# Designing a nanobody against an Acinetobacter alpha/beta hydrolase

The target is an alpha/beta hydrolase, or possibly one domain of it, from an unclassified Acinetobacter. The binder is a 113-residue nanobody.

Target sequence: MPWIQKNAPAKVDSKKTVLLGSSLGGLSSAYLALENPNQISHVVPLSGSFWWQNAPTDLPNGMSKIIRDKTSQPKQHWFITANSYESSRNNNELSILETSPIVAADLKSKGHDVHYQSYIGGHSYAVWQVALQDALKHFFVHK

Starting design: QVQLQESGGGLVQPGGSLRLSCAASGTGSSLNYAGWYRQAPGKERELVASISSNGGTVYAESVEGRFTISRDNVKNTLYLQMNSLKPEDTAMYYCRDYRTRSWGQGTQVTVSS

Backbone model:
């Protein structure tokens, strides 16, 4: 079953909308945020499945192409996570632990506010719950 | 195919510095999307730093503020400047070309008092 329906957008104040999801939902959250930059201000891809799409020959993943092709985008705030046991994929495929920091680096290069953090653990809701709390604290409590 | 060769490892005292290099050669070599990884004995290979084509960087929390990844497009070389080294930084350090999925052979860094 696809994970895409895990989390829904939430408003935090009158001008801020947080989009979040894990696994395939993390990939979808990133894609939708980049397509709707005036409506989605904060994005939390938890263990995003950024490996999922084939990339053009000069790029490591499809999300890198989407980020490269966006110009003059409003600044968004990103909290991107991956977990230590998400380091494996099929032979020669980049893992979640490899692709997530690449996406974070691409977003930083476009002027976004990006925090990347890894956690000890696997592809599980227990870790994602902790990561989500950290993301919300980072966005709205951190000075 | 891209060939990656790391160098610059060695033995250093705690608090010291090292600069690692990764020279890329071969057809299509560019290190436009590249990273440094490390593996200590008995542990999993872990991210140290990544750099994207437009120069965005990401660091593991354990090295942020102490290590700097950079790239020289003229020399087609990836660098890792490692300052304030600690014994826990002791590992084999590997260069990763994300686009071609190539790994280097590794260079040993040993931090001991």
């Amino acid at each position: 079953m696809p994970w895409i329906q895990k989390n829904a957008p939430a408003k935090v104040d009158s001008k801020k909308t947080v989009l979040l999801g894990s696994s395939l939902g993390g990939l979808s959250s990133a894609y939708l945020a980049l397509e709707n930059p005036n409506q989605i201000s904060h994005v939390v891809p938890l263990s995003g499945s950024f490996w999922w799409q084939n990339a053009p020959t000069d790029l490591p993943n499809g999300m890198s192409k989407i980020i490269r092709d966006k110009t003059s985008q409003p600044k968004q705030h990103w909290f991107i996570t991956a977990n230590s046991y998400e380091s494996s994929r099929n032979n020669n495929e980049l893992s979640i632990l490899e692709t997530s920091p690449i996406v974070a680096a691409d977003l930083k290069s476009k002027g976004h506010d990006v925090h990347y953090q890894s956690y000890i653990g696997g592809h599980s809701y227990a870790v994602w719950q902790v990561a989500l709390q950290d993301a919300l604290k980072h966005f709205f409590v951190h000075k | 195919q891209v060939q990656l060769q790391e160098s610059g490892g060695g033995l250093v005292q705690p608090g010291g510095s090292l600069r690692l290099s990764c020279a890329a050669s071969g057809t299509g070599s560019s290190l436009n999307y590249a990273g440094w990884y490390r593996q200590a004995p008995g542990k999993e290979r872990e991210l140290v730093a990544s750099i994207s084509s437009n120069g965005g960087t990401v660091y593991a929390e354990s090295v942020e503020g102490r290590f700097t990844i950079s790239r020289d497009n003229v020399k087609n070389t990836l660098y890792l400047q490692m300052n304030s080294l600690k014994p826990e930084d002791t590992a084999m350090y590997y260069c990763r070309d994300y686009r071609t999925r190539s790994w280097g052979q590794g260079t040993q860094v040993t931090v001991s008092s």

Every structure and outcome described here is a computed prediction, and none comes from an experiment. Residues are numbered sequentially along each chain, without an antibody numbering scheme.

The starting design sits across a helical stretch of the target and its neighboring loops. Tyr33 of CDR1 reaches the target's Leu59, Pro60, Ile102 and Asp106. CDR2 lies along the helix around the target's Ala105, while framework Leu47 rests on its Pro101. In CDR3, Arg96 forms a salt bridge with the target's Glu98, and Tyr98, Arg99 and Arg101 meet the target's loops.

Each design makes one replacement in the binder and is compared with the parent sequence, meaning the best design so far.

## Design 1

Q: What does Ser52Asp do to predicted affinity for the target?

A: It reduces it sharply. Ser52, in CDR2, lies against the target's Ala105 and Asp106, whereas the aspartate variant finds no reliable placement. A negative charge next to Asp106 probably brings repulsion, as well as a cost for shedding water.

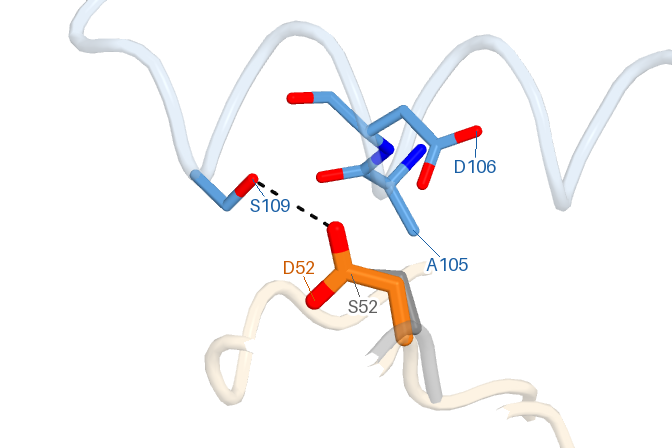
Ser52Asp beside the target's Ala105, Asp106 and Ser109, with the old side chain in gray, the new one in orange and target residues in blue. Here and below, any dashes link polar atoms that lie close in one sampled model; the description keeps to bonds found in a majority of the models.

## Design 2

Q: Is Tyr33Phe bad news for predicted binding?

A: Yes, it is. Tyr33 nestles against the target's Leu59, Pro60 and Ile102 and hydrogen-bonds to its Asp106. Phenylalanine keeps the ring but lacks the hydroxyl, which suggests that this bond matters. The variant's position on the target is too uncertain to confirm that.

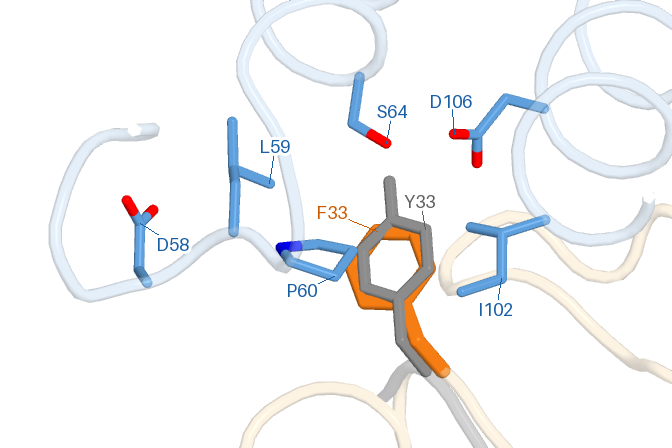
Tyr33Phe with the target's Leu59, Pro60, Ile102 and Asp106.

## Design 3

Q: Is Tyr98Val expected to enhance affinity or reduce it?

A: It is expected to reduce it. This CDR3 tyrosine leans on the target's hydrophobic Leu94 and Ile102. Valine still reaches both, but the binder's Val58 loses touch with the target's Pro101. The smaller side chain may fill the site less well and let the binder shift.

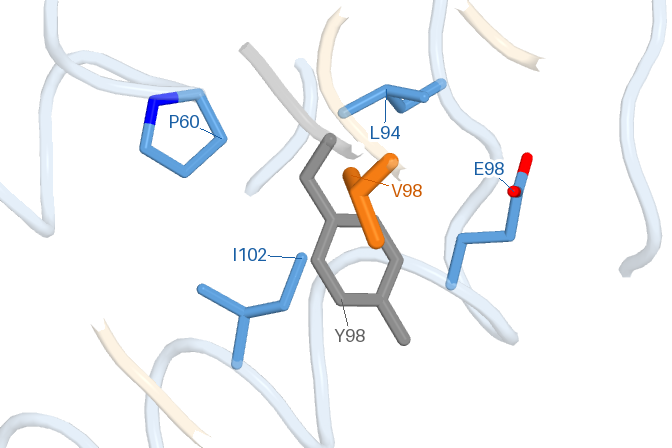
Tyr98Val among the target's Pro60, Leu94, Glu98 and Ile102.

## Design 4

Q: Does Tyr98Phe damage the modelled interface?

A: Yes, binding likely suffers. Phenylalanine might seem suited to tyrosine's place against the target's Leu94 and Ile102, yet no dependable arrangement of the complex emerges. The hydroxyl appears to contribute, although the parent sequence shows no hydrogen bond to the target that would explain this.

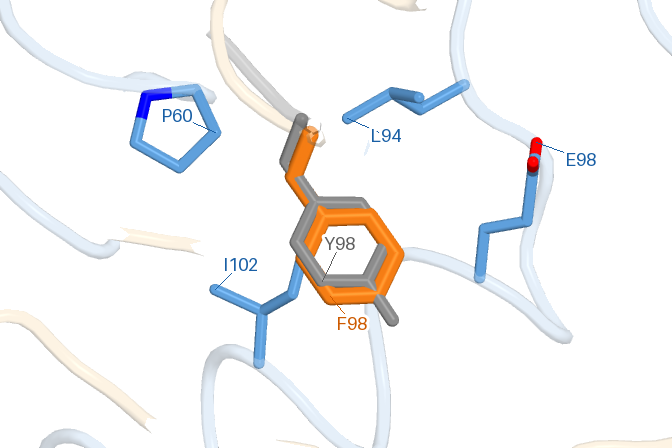
Tyr98Phe near the target's Leu94, Glu98 and Ile102.

## Design 5

Q: Weaker or stronger: the predicted binding with Tyr98Met?

A: Weaker. Methionine offers the target's Leu94 and Ile102 a flexible, nonpolar chain, but how this variant docks remains unresolved. Together with valine and phenylalanine, it suggests that hydrophobicity alone cannot stand in for tyrosine's shape and polar tip.

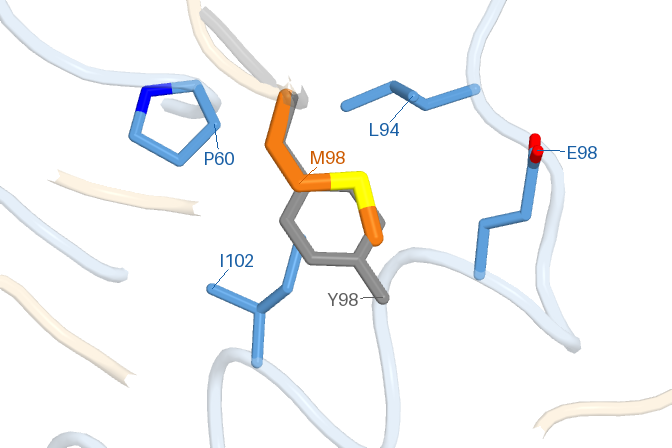
Tyr98Met alongside the target's Pro60, Leu94 and Ile102.

## Design 6

Q: Does Val58Ile reduce the binder's predicted affinity?

A: No, it raises it. Both residues, in CDR2, touch the target's helical Pro101, Ala104 and Ala105 and its strand residue Tyr116. Isoleucine keeps valine's branched shape and adds a carbon, plausibly filling this nonpolar patch more snugly. Val58Ile joins the parent sequence.

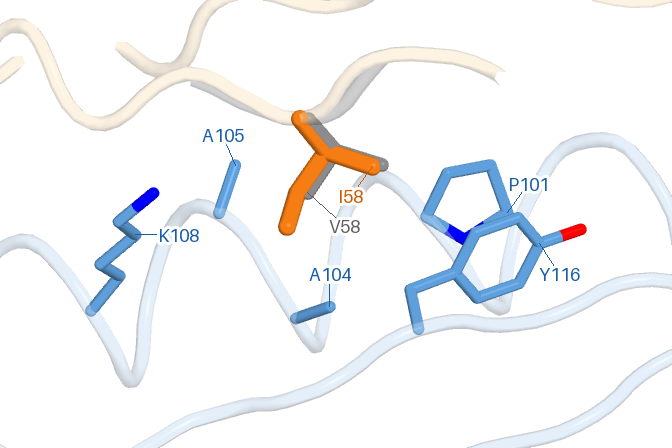
Val58Ile against the target's Pro101, Ala104, Ala105, Lys108 and Tyr116.

## Design 7

Q: How does Ser52Arg affect modelled affinity?

A: It lowers it greatly. Serine fits close to the target's Ala105 and Asp106, and with arginine the binder has no convincing position. A positive charge could in principle pair with Asp106, but such a long side chain probably lacks room against the helix.

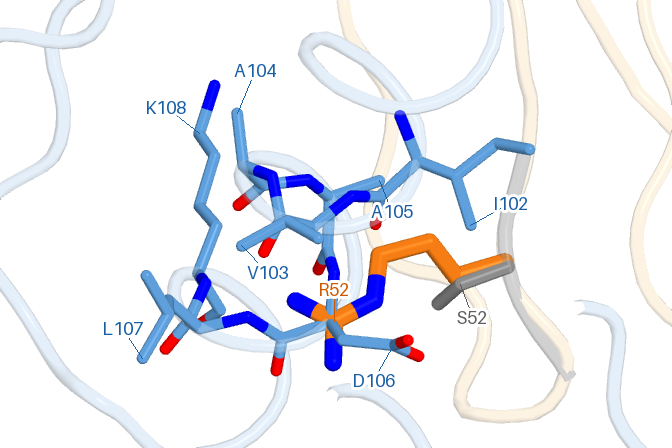
Ser52Arg laid onto the earlier design's pose, beside the target's residues from Ile102 to Lys108.

## Design 8

Q: Is Arg99Asn bad news for computed binding?

A: No, it is neither good nor bad. Arg99, in CDR3, touches the target's Thr57 and Asp58 and hydrogen-bonds to the backbone of that threonine. Asparagine bonds to the Asp58 backbone instead, and the binder's Glu44 picks up the target's Tyr85. One backbone bond seems to substitute for another, and the parent sequence keeps arginine.

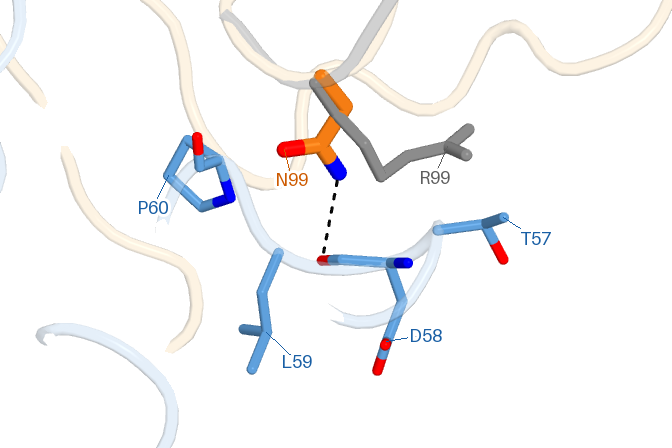
Arg99Asn by the target's Thr57, Asp58, Leu59 and Pro60.

## Design 9

Q: Should we expect Asn54Leu to enhance affinity or reduce it?

A: Neither, as the prediction is about the same. Asn54, in CDR2, only grazes the target's Ser109, while leucine settles against its Arg68, Ser109 and Lys110. The binder's Ser52 also gains a hydrogen bond to the target's Asp106, and its Arg101 meets the target's Asn92. The extra contact brings no clear benefit, perhaps because leucine's neighbors are polar. Asparagine stays.

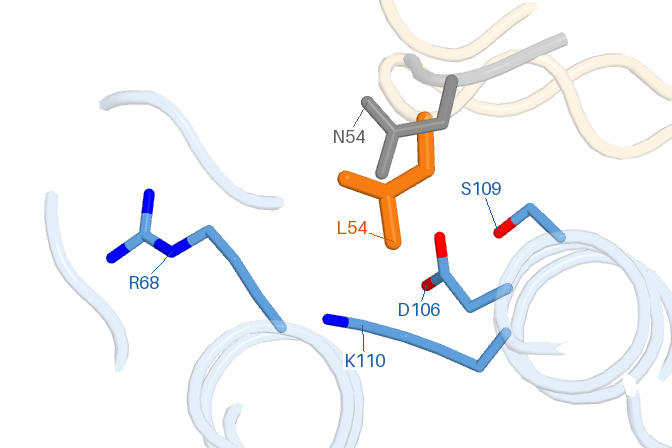
Asn54Leu with the target's Arg68, Asp106, Ser109 and Lys110.

## Design 10

Q: With Ile58 now in the binder, does Tyr33Phe harm the modelled interface?

A: Yes, binding likely suffers. The ring still lies on the target's Leu59, Pro60 and Ile102, but contact with Asp106 disappears, including the hydrogen bond. The binder's Arg96 trades its salt bridge with the target's Glu98 for bonds to the backbone of Asn91 and Glu93, and its Arg101 touches the target's Asn92. These gains apparently fail to cover the losses.

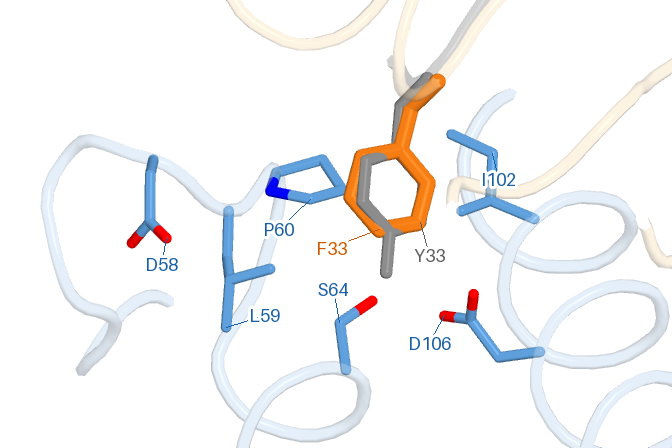
Tyr33Phe amid the target's Leu59, Pro60, Ser64, Ile102 and Asp106.

## Design 11

Q: Weaker or stronger: the binder with Tyr33Leu?

A: Much weaker, by prediction, and with no trustworthy placement. Leucine lacks both the hydroxyl that reaches the target's Asp106 and the flat ring that covers its Leu59, Pro60 and Ile102. Since phenylalanine costs less, ring and hydroxyl probably each contribute.

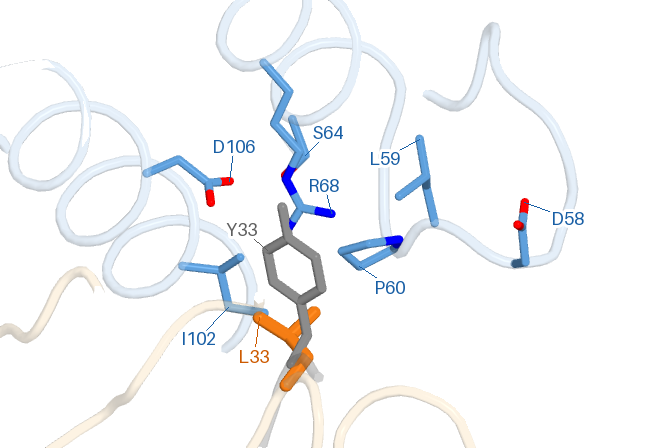
Tyr33Leu near the target's Leu59, Pro60, Arg68, Ile102 and Asp106.

## Design 12

Q: Does Asn54Gly lower computed affinity?

A: No, it raises it. Glycine, like asparagine, only brushes the target's Ser109, so the contacts offer no explanation. Glycine can adopt backbone angles that strain other residues, which may help CDR2 turn beside the helix. Asn54Gly is carried forward with Val58Ile.

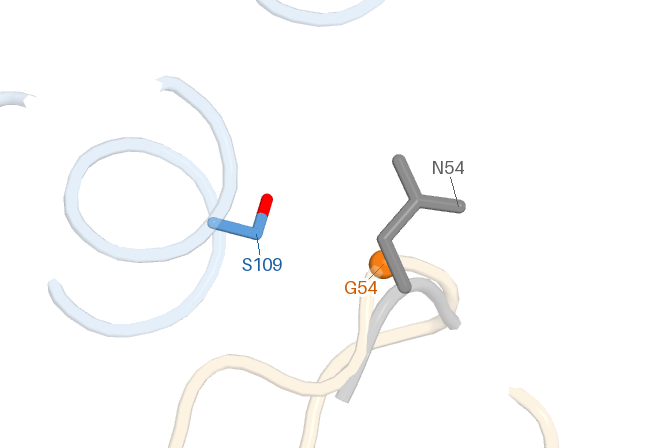
Asn54Gly next to the target's Ser109.

## Design 13

Q: What does Gly54Ser do to expected affinity?

A: It reduces it sharply, although serine makes the same faint contact with the target's Ser109. Loop shape may be responsible. Size alone cannot account for this position, since the larger asparagine and leucine perform alike, and the steepness of this drop is unexplained.

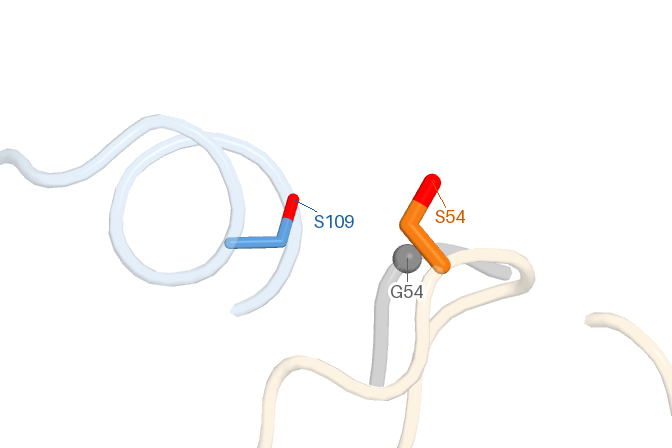
Gly54Ser next to the target's Ser109.

## Design 14

Q: Is Arg99Asn bad news for predicted binding now that the binder carries Gly54?

A: No, it makes little difference either way. Arginine touches the target's Thr57, Asp58 and Leu59, bonding to the threonine's backbone. Asparagine keeps the latter two contacts and bonds to the Asp58 backbone. This loop seems not to require a positive partner, though the parent sequence retains arginine.

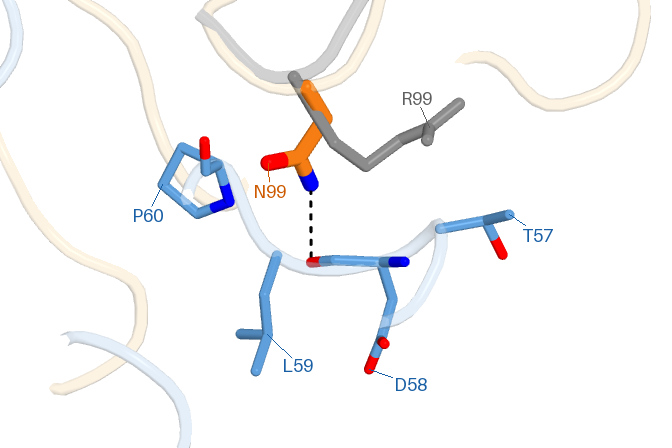
Arg99Asn along the target's loop from Thr57 to Pro60.

## Design 15

Q: Is Ser52Thr expected to be affinity-enhancing or affinity-reducing?

A: It is expected to be neither. In the current parent sequence, Ser52 hydrogen-bonds to the backbone of the target's Ala105. Threonine loses that bond but stays against Ala105 and Asp106. The site apparently tolerates another small, uncharged residue, and serine remains for the next comparison.

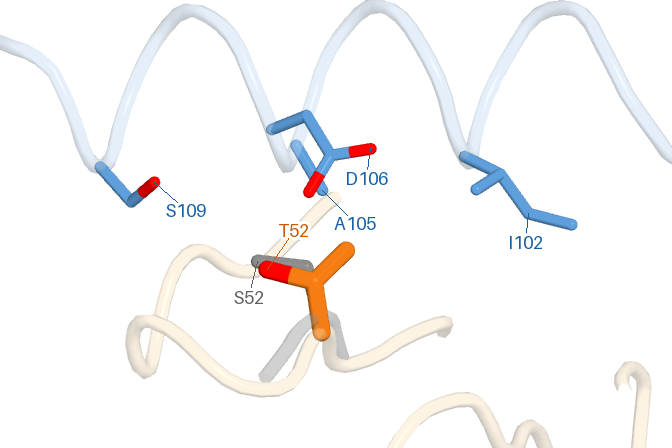
Ser52Thr facing the target's Ile102, Ala105, Asp106 and Ser109.

## Design 16

Q: Does Thr57Phe damage the modelled interface?

A: Yes, binding likely suffers badly. The binder's Thr57, in CDR2, hydrogen-bonds through its backbone to the target's Lys108, and phenylalanine preserves that bond. However, neighboring Ile58 comes away from the target's Pro101. Elsewhere the binder's Glu44, Leu47 and Tyr98 gain contact with the target's Tyr85, Tyr116 and Glu98, respectively. The bulky ring may unsettle CDR2, though the contacts hardly explain so large a loss.

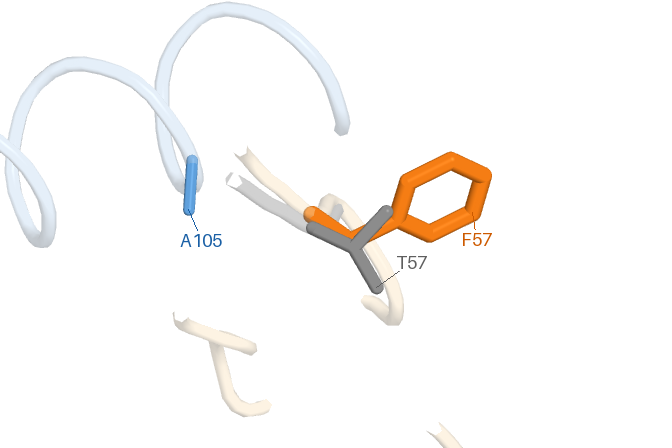
Thr57Phe near the target's Ala105.

## Design 17

Q: Weaker or stronger: Tyr33Phe in the binder carrying both Gly54 and Ile58?

A: Weaker, in the prediction. Phenylalanine covers the target's Leu59, Pro60 and Ile102 but gives up Asp106, and the binder's Arg96 again loses its salt bridge with Glu98. New hydrogen bonds, from Arg96 to the target's Asn91 backbone and from the binder's Glu61 to the target's Gln117, do not seem to compensate. The recurring pattern suggests that the hydroxyl helps position the wider interface.

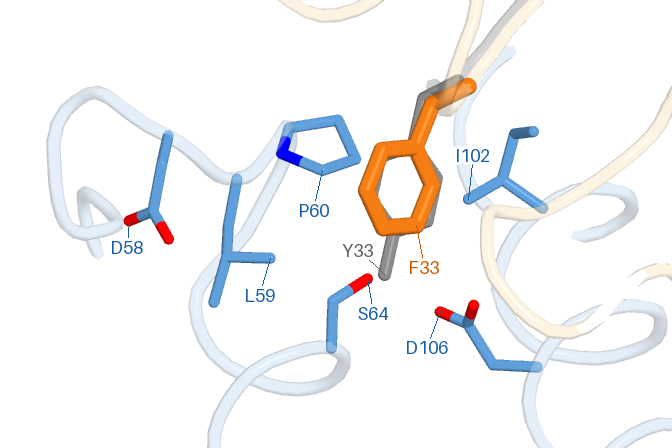
Tyr33Phe with the target's Asp58, Leu59, Pro60, Ile102 and Asp106.

## Design 18

Q: Does Ser52Ala reduce the binder's predicted affinity?

A: No, it raises it. Alanine gives up serine's hydrogen bond to the target's Ala105 backbone but still sits against Ala105 and Asp106. Meanwhile, the binder's Gly56 gains a backbone hydrogen bond to the target's Ser109. A compact methyl group may let CDR2 settle better along the helix. Ser52Ala is kept.

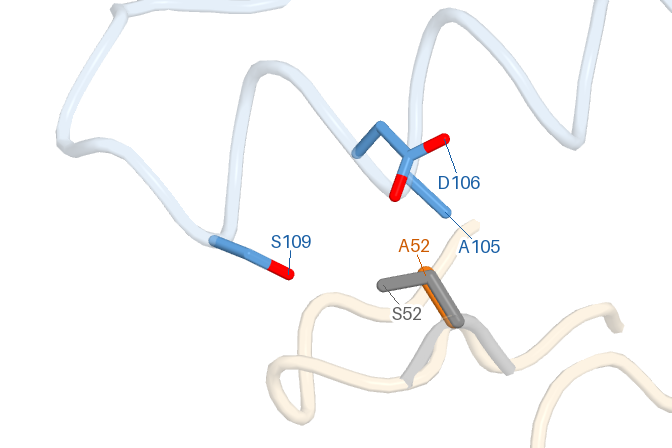
Ser52Ala beside the target's Ala105, Asp106 and Ser109.

## The final design

The best design overall is Design 18, combining Ser52Ala, Asn54Gly and Val58Ile, all in CDR2. It is predicted to bind far better than the starting design, and its interface is modelled with confidence.

Final sequence: QVQLQESGGGLVQPGGSLRLSCAASGTGSSLNYAGWYRQAPGKERELVASIASGGGTIYAESVEGRFTISRDNVKNTLYLQMNSLKPEDTAMYYCRDYRTRSWGQGTQVTVSS

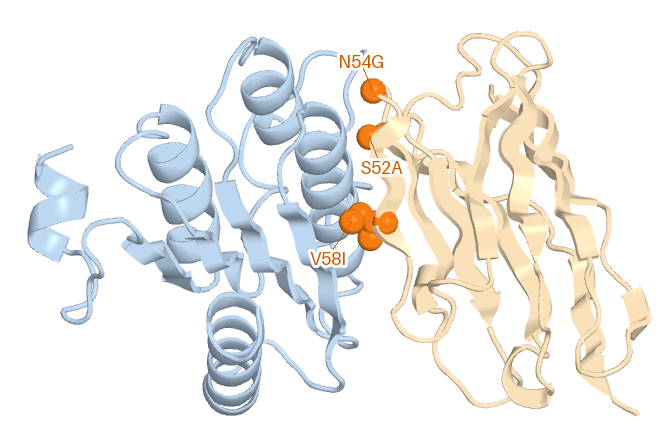
The whole final complex, with the target in pale blue, the binder in pale orange and the side chains that differ from the start as orange spheres.

## What this target wants from a binder

The predictions favor tyrosine at binder positions 33 and 98. Tyr33 supplies a ring for the target's Leu59, Pro60 and Ile102 and a hydroxyl for its Asp106. Tyr98 covers the target's Leu94 and Ile102, where none of the nonpolar substitutes tried does as well.

In CDR2, they favor a small, uncharged residue at 52, with alanine the best tried, and glycine at 54. At 58 they prefer isoleucine to valine for the patch around the target's Pro101, Ala104, Ala105 and Tyr116. The backbones of the binder's Gly56 and Thr57 bond to the target's Ser109 and Lys108.

Binder position 99 accepts arginine or asparagine. The binder's Leu47, Arg96 and Arg101 provide nonpolar packing, a salt bridge and a bond to the target's backbone, respectively, but no replacement tests them.

The predictions argue against replacing either tyrosine, and strongly against aspartate or arginine at 52, serine at 54 and phenylalanine at 57. They favor a close fit along the target's helix, with the binder's hydrogen bond from Tyr33 intact.